# Designing a minibinder against Mini-ribonuclease 3

The site on Mini-ribonuclease 3 from Clostridia poses a problem of mixed chemistry. Its helices present nonpolar side chains beside acidic and basic ones, with loops at the edges. A binder must cover the oily surface without stranding charged groups away from water or a partner.

Target sequence: MDYVPSVSRIITADVARQMNPLVLAFIGDSVQTLYVRTRLAAGASEKSGMLHIKVSREICATAQADAAENLLEQFTEQEKDIYMRARNSKTRSAAKNADIIDYHKASGFEAVIGYLYLTGEHERLHYLLTHTKGEL

The starting binder has 67 residues and meets the target with two helices: HRRHRFTDEERFRLLRRYAERNFDEYERGLEEIDAAGGPDADRRRRALRARARDAFIRSLLALHANR

Predicted structure:
């Protein structure tokens, strides 16, 4: 089931690769958030107060970094290029702890999601969004 | 009265413009947080991102409703 409004292919892969990878990540963050919110709302028949917590857990930087690690071997060459460019982009934080590493990986993951959304790769996008947890 | 229906190309241009504007505003807010510093800086960055994200999601949904 598609919980995010799909678009036709809006831009080519080459155009997407020319975009600022952090703008791609910003789009991807919003796309994933919408997907998770809609999926959990559509499936929830109880505990509406718990939905916010569940959404936050799925889309936090640590969860996105874990998703990237789980999916890394499955990324295409184009997806990996986008992931690396966004992950390696300058951060606002100079921290060297695990939180900064997770933020970089999260940006990489989000950029791949934004890339797939804008290039109209609907089935691939849905696959990645449904395999973020890595278990089972 | 007629409502303008966006073509796919028009939707992309609007979506990209909204994303770039929201991102630019978010970046300027991060620069302000960086300049101010303090122990809450990371929490303020996360809050700023969440607000920018929600604003963009509203724009995305509005564009899709105009199909």
């Amino acid at each position: 089931m598609d919980y995010v409004p799909s678009v036709s292919r809006i831009i080519t892969a080459d155009v997407a690769r020319q975009m600022n990878p952090l703008v791609l990540a910003f789009i991807g963050d919003s796309v994933q958030t919408l997907y998770v919110r809609t999926r959990l709302a559509a499936g929830a028949s109880e505990k509406s107060g718990m939905l916010h917590i569940k959404v936050s857990r799925e889309i936090c930087a640590t969860a996105q970094a874990d998703a990237a690690e789980n999916l890394l071997e499955q990324f295409t060459e184009q997806e990996k290029d986008i992931y690396m460019r966004a992950r390696n982009s300058k951060t606002r934080s100079a921290a060297k702890n695990a939180d900064i590493i997770d933020y970089h990986k999260a940006s990489g993951f989000e950029a791949v999601i934004g890339y797939l959304y804008l290039t109209g790769e609907h089935e691939r996008l849905h696959y990645l969004l449904t395999h973020t947890k890595g278990e089972l | 009265h007629r409502r303008h229906r966006f073509t796919d190309e028009e939707r992309f241009r609007l979506l990209r413009r909204y994303a770039e504007r929201n991102f630019d505003e978010y970046e300027r807010g991060l620069e302000e947080i960086d300049a101010a510093g303090g122990p809450d800086a990371d929490r303020r960055r996360r809050a700023l991102r969440a607000r920018a994200r929600d604003a963009f999601i509203r724009s995305l949904l509005a564009l899709h409703a105009n199909r």

All structures and binding effects described here are computed, and none is measured. Each trial edits the parent sequence, meaning the best design so far, and is compared with it.

## 1. Asparagine 22 to tyrosine

With asparagine 22 changed to tyrosine, the predicted association with the target improves. Both side chains, on the binder's first helix, rest against target Phe26, but an aromatic ring probably covers it better than a small polar amide does. Elsewhere, binder Glu31 gains a salt bridge to target Arg92, while binder Leu61 leaves target Leu34. Tyr22 joins the parent sequence.

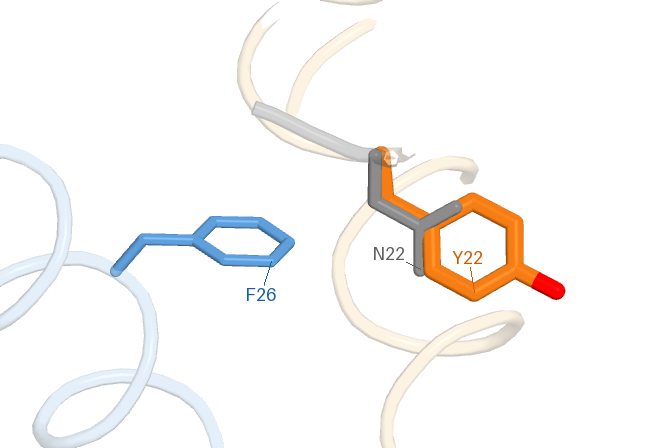
Asparagine 22 to tyrosine beside target Phe26, with the old side chain gray, the new one orange and target residues blue. Only one of the repeated predictions is pictured each time, with dashes for its possible hydrogen bonds; some don't hold up in repeat predictions, and the text doesn't count them.

## 2. Phenylalanine 12 to methionine and isoleucine 57 to tryptophan

The variant combining phenylalanine 12 to methionine with isoleucine 57 to tryptophan is predicted to bind far less strongly than the parent sequence. Before the edits, first-helix Phe12 lies against target Ile10, Ile11 and Leu118, and second-helix Ile57 against target Ser30, Thr33 and Leu34. Afterward, the binder cannot be placed reliably. Losing a ring at 12 or crowding the interface at 57 could each be responsible, and both edits are dropped.

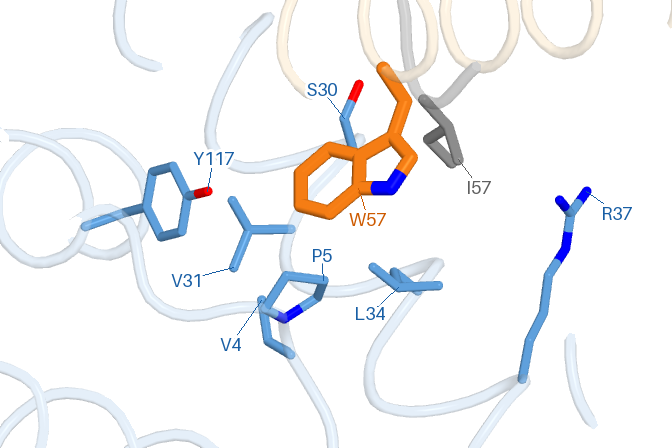
Isoleucine 57 to tryptophan, with target Ser30, Leu34 and Arg37 among the residues drawn.

## 3. Arginine 16 to leucine and glutamate 27 to leucine

Changing arginine 16 to leucine and glutamate 27 to leucine is expected to raise affinity. On the first helix, position 16 trades contact with target Met19 for contact with target Leu118, a natural partner for leucine. Position 27 gives up a salt bridge and only grazes target Arg92, which binder Glu31 also releases. Better nonpolar packing may outweigh the lost ion pairs, though neither edit can be credited alone. Both are carried forward.

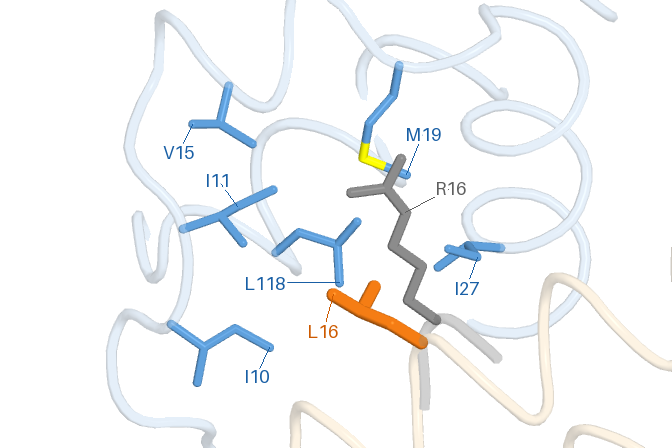
Arginine 16 to leucine, near target Ile11, Met19 and Leu118.

## 4. Arginine 49 to lysine

Think of arginine 49 to lysine as a predicted upgrade to binding. On the second helix, Arg49 touches target Phe26 and pairs with target Asp29 and Glu110, whereas lysine keeps only the Glu110 salt bridge. Meanwhile, binder Asp8 and Phe12 gain backbone hydrogen bonds with target Ser8, and binder Glu9 pairs with target Arg9. The slimmer cation may let the binder settle better overall. Lys49 enters the parent sequence.

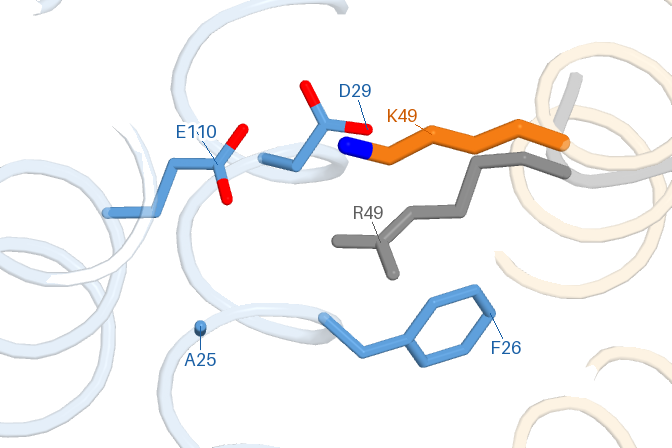
Arginine 49 to lysine, with target Phe26, Asp29 and Glu110.

## 5. Isoleucine 57 to tyrosine

After isoleucine 57 becomes tyrosine, the binder shows a large predicted loss in affinity. Tyrosine keeps contact with target Leu34 but loses target Ser30 and Thr33, and binder Asp8 comes away from target Ser8. A large ring seems a poor fit against this helix, consistent with the earlier variant containing tryptophan here. Ile57 stays.

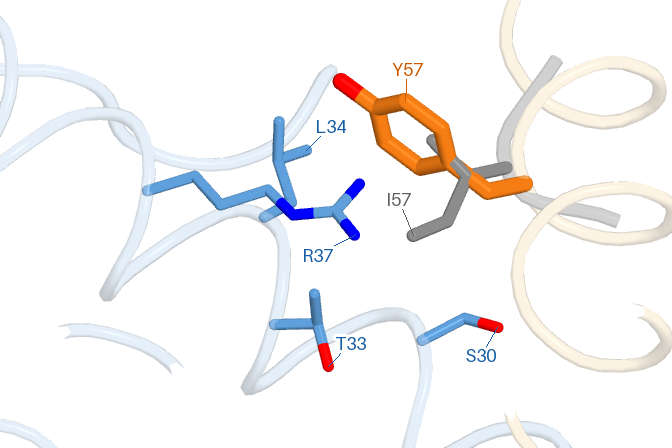
Isoleucine 57 to tyrosine, facing target Ser30, Thr33, Leu34 and Arg37.

## 6. Arginine 53 to isoleucine

With arginine 53 changed to isoleucine, the modelled complex is looser than that of the parent sequence. Second-helix Arg53 lies along target Asp29, Ser30 and Thr33 and forms a salt bridge with Asp29, despite the like charge of target Arg37 nearby. Isoleucine keeps the packing and adds target Phe26, but cannot pair with the acid. Binder Lys49 picks up Asp29, apparently without making up the difference. Arg53 is retained.

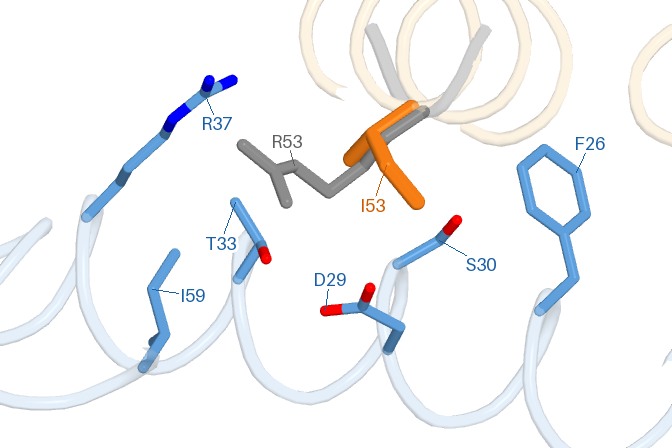
Arginine 53 to isoleucine, among target Phe26, Asp29, Ser30, Thr33 and Arg37.

## 7. Leucine 15 to valine

With leucine 15 changed to valine, the computed association deteriorates. This first-helix leucine only brushes target Val7 and Tyr117, and valine does the same while also skimming target Leu118. These faint contacts explain little, although valine is generally less comfortable in a helix. Binder Glu9 also loses its salt bridge to target Arg9. The edit is dropped.

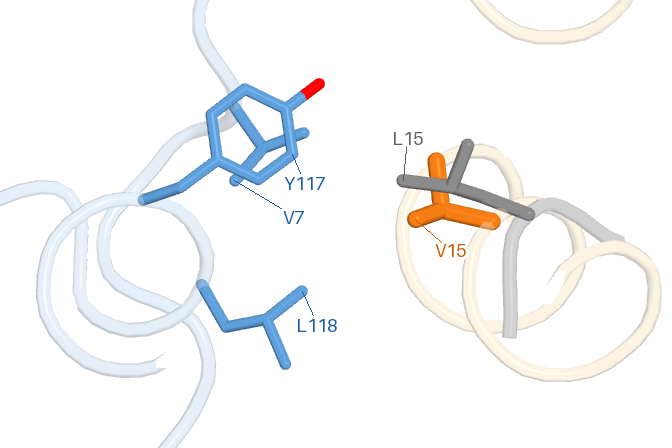
Leucine 15 to valine, near target Val7, Tyr117 and Leu118.

## 8. Phenylalanine 56 to arginine

The phenylalanine 56 to arginine variant is predicted to bind much less strongly than the parent sequence. From the second helix, Phe56 presses on target Phe26, Ile27 and Ser30. With arginine, no dependable binding arrangement emerges. Replacing a ring with a charge on this largely nonpolar patch is the likely difficulty. Phe56 stays.

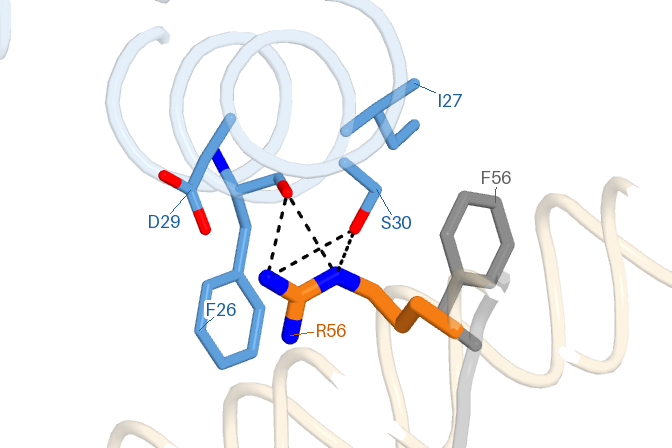
Phenylalanine 56 to arginine, with target Phe26, Ile27, Asp29 and Ser30.

## 9. Phenylalanine 56 to glutamine and leucine 60 to tyrosine

Together, phenylalanine 56 to glutamine and leucine 60 to tyrosine are expected to lower affinity sharply. Gln56 hydrogen-bonds to target Ser30 and the backbone of target Phe26 but loses target Ile27. One turn along, Tyr60 keeps leucine's contact with target Pro5, adds target Leu34 and Tyr117, and hydrogen-bonds to the backbone of target Ser6.

New hydrogen bonds must repay the cost of shedding water, and these may not replace the lost aromatic packing. That fits the result with arginine at 56, but Tyr60 could share the blame. Neither edit is kept.

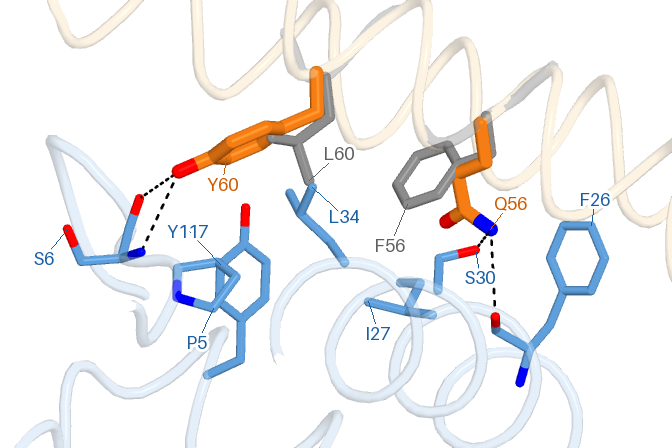
Phenylalanine 56 to glutamine and leucine 60 to tyrosine, with target Pro5, Phe26, Ser30 and Tyr117.

## 10. Leucine 30 to tryptophan

Leucine 30 to tryptophan counts as a roughly neutral edit for predicted binding. The first-helix leucine scarcely reaches target Arg92, and tryptophan finds no lasting contact. Added bulk seems to offer little without a surface to cover. The parent sequence is unchanged.

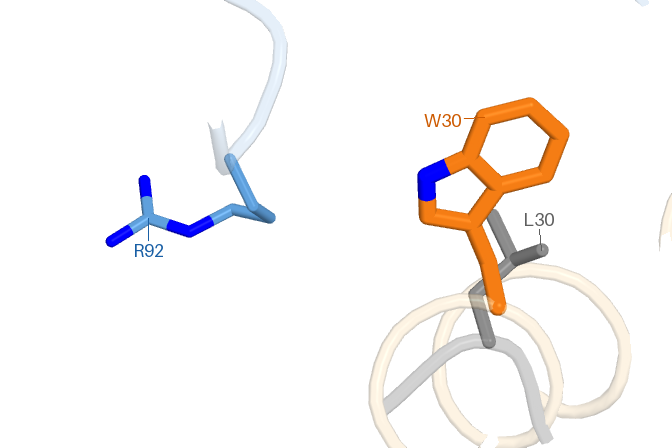
Leucine 30 to tryptophan, shown with target Arg92.

## 11. Histidine 64 to glycine

After histidine 64 becomes glycine, the binder shows a predicted loss in affinity. Near the end of the second helix, histidine rests on target Pro5, which glycine hardly touches. The backbone hydrogen bonds with target Ser8 also disappear. Removing the ring probably costs packing, and glycine may loosen the helix. His64 remains.

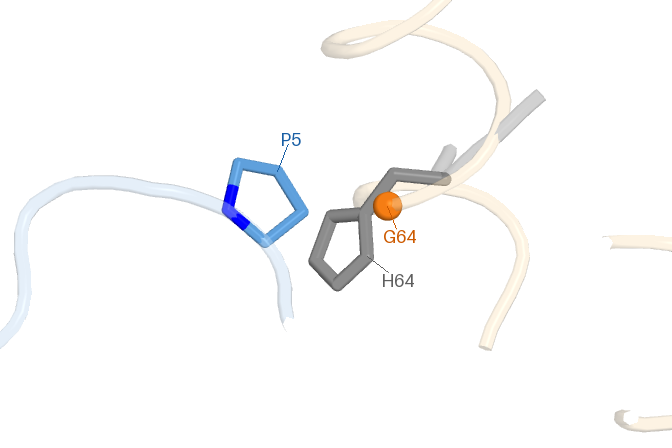
Histidine 64 to glycine, beside target Pro5.

## 12. Leucine 15 to tyrosine

With leucine 15 changed to tyrosine, the modelled complex is far looser. Leucine's light touch on target Val7 and Tyr117 gives way to no consistent contact, which hardly accounts for so large an effect. Since valine also fares worse, leucine's shape may matter for seating the first helix. Leu15 stays.

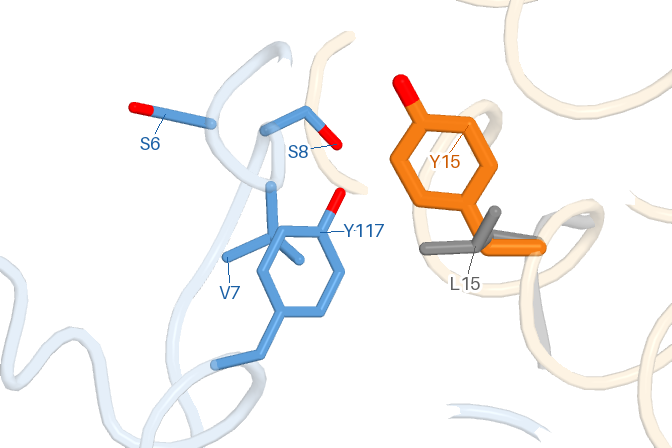
Leucine 15 to tyrosine, near target Ser6, Val7, Ser8 and Tyr117.

## 13. Arginine 53 to glutamate

With arginine 53 changed to glutamate, the predicted association deteriorates greatly. Glutamate touches target Phe26 and Asp29 but loses target Ser30 and Thr33, and the salt bridge to Asp29 becomes a meeting of two negative charges. Positive ranks above neutral here, and neutral above negative, suggesting that Asp29 governs the preference more than target Arg37 does. The edit is dropped.

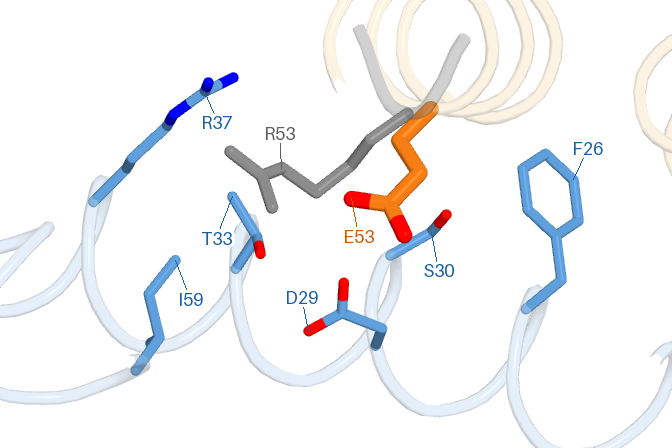
Arginine 53 to glutamate, facing target Asp29, Ser30, Thr33 and Arg37.

## 14. Alanine 52 to valine

The alanine 52 to valine variant is predicted to bind about as strongly as the parent sequence. Either side chain sits against target Phe26 from the second helix, so there seems to be room for a little more bulk but no clear reward. Ala52 is retained.

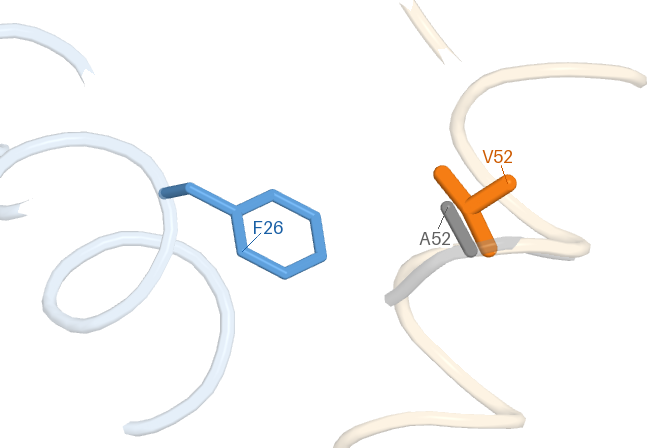
Alanine 52 to valine, against target Phe26.

## 15. Glutamate 20 to serine

Glutamate 20 to serine is expected to leave affinity essentially intact. Both residues merely skim target Val23 from the first helix, and the glutamate has no salt bridge with the target to lose. The edit is not adopted.

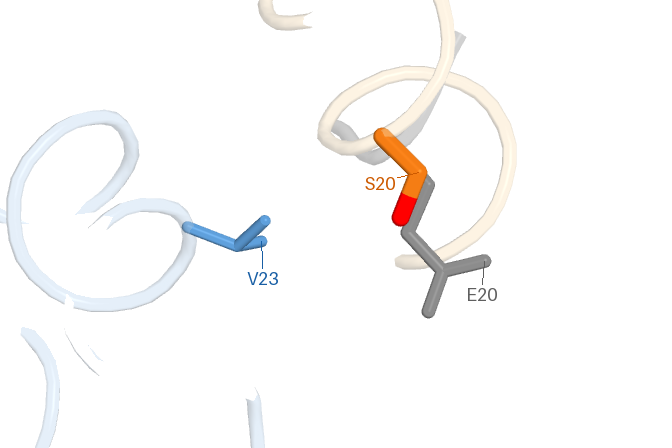
Glutamate 20 to serine, near target Val23.

## 16. Tyrosine 22 to arginine

Think of tyrosine 22 to arginine as a predicted downgrade. Arginine still lies against target Phe26, while the distant salt bridge between binder Glu9 and target Arg9 is lost. Tyrosine outperforms both asparagine and arginine here, suggesting that Phe26 prefers an aromatic neighbour. Tyr22 stays.

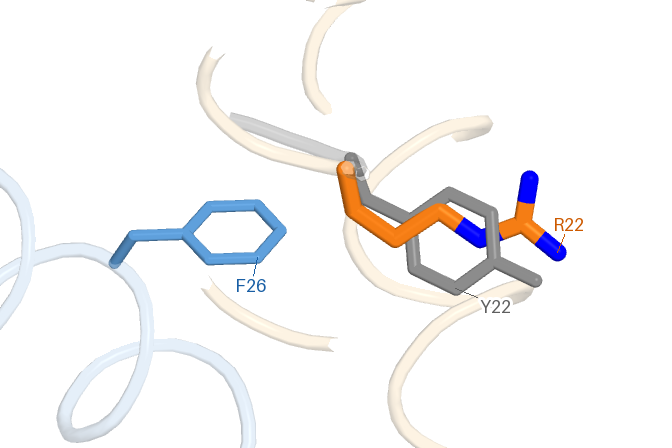
Tyrosine 22 to arginine, beside target Phe26.

## 17. Glutamate 31 to leucine

After glutamate 31 becomes leucine, predicted affinity is about level with the parent sequence. The first-helix glutamate makes only glancing contact with target Arg92, whereas leucine packs against it. Covering a flexible loop side chain apparently adds little. Glu31 remains.

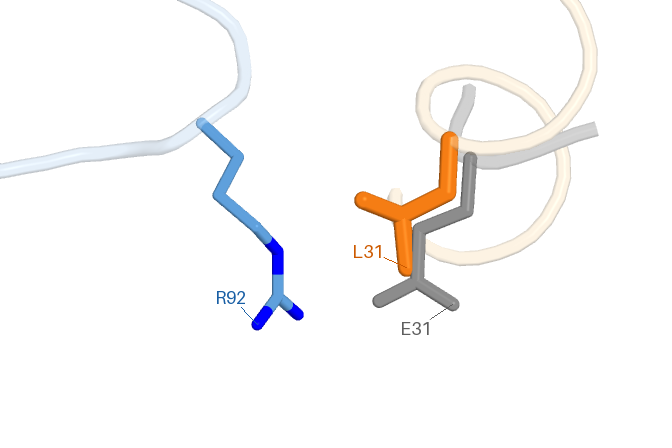
Glutamate 31 to leucine, next to target Arg92.

## 18. Arginine 45 to proline and leucine 60 to isoleucine

With arginine 45 changed to proline and leucine 60 to isoleucine, the modelled complex is much looser. Position 45 loses its slight contact with target Ala94. Position 60 leaves target Pro5 and only grazes target Ser30, Leu34 and Tyr117, and the binder shifts on the target. Proline may distort the second helix, or isoleucine's branching may fit poorly; the trial cannot separate these effects. Both edits are dropped.

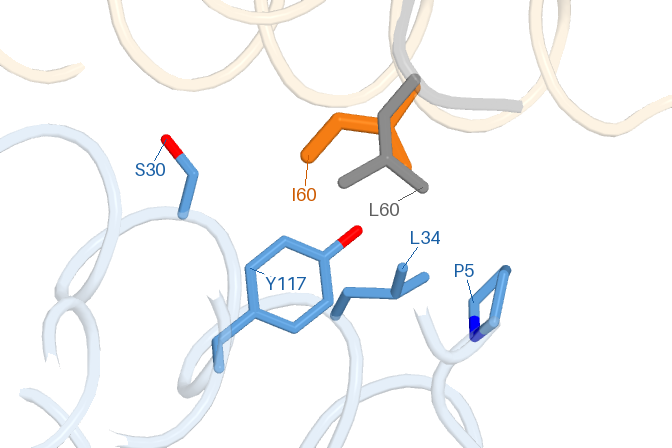
Leucine 60 to isoleucine, with target Pro5, Ser30, Leu34 and Tyr117.

## The best design

The best design emerges from trial 4 and carries Leu16, Tyr22, Leu27 and Lys49. It is predicted to bind far better than the starting binder, with a confidently modelled interface.

Final sequence: HRRHRFTDEERFRLLLRYAERYFDEYLRGLEEIDAAGGPDADRRRRALKARARDAFIRSLLALHANR

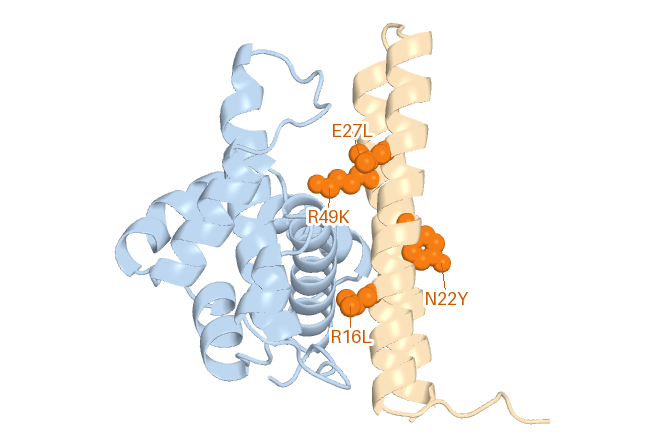
The final complex, with the target pale blue, the binder pale orange and side chains that differ from the start as orange spheres.

## What this target wants from a binder

The predictions favor nonpolar cover around target Phe26 and Ile27, with aromatic rings at binder positions 22 and 56. Binder Ala19, Phe23 and Ala52 complete this patch. Further along, they favor compact Ile57 against target Ser30, Thr33 and Leu34, and His64 on target Pro5. Leu15 is preferred despite its light contact. Phe12, Leu16, Leu27 and Leu60 belong to the best design but are tested only in paired edits.

The preferred charges are arginine at binder position 53 for target Asp29 and lysine at 49 for target Glu110. Binder Glu9, Asp34 and Asp54 pair with target Arg9, Arg92 and Arg37, respectively, though their importance is untested. Binder positions 20, 30, 31 and 52 tolerate the replacements tried.

The predictions argue against a charged or polar residue at binder position 56, a large ring at 15 or 57, an acid at 53 and glycine at 64. Proline within the second helix also warrants caution, although its effect is not isolated.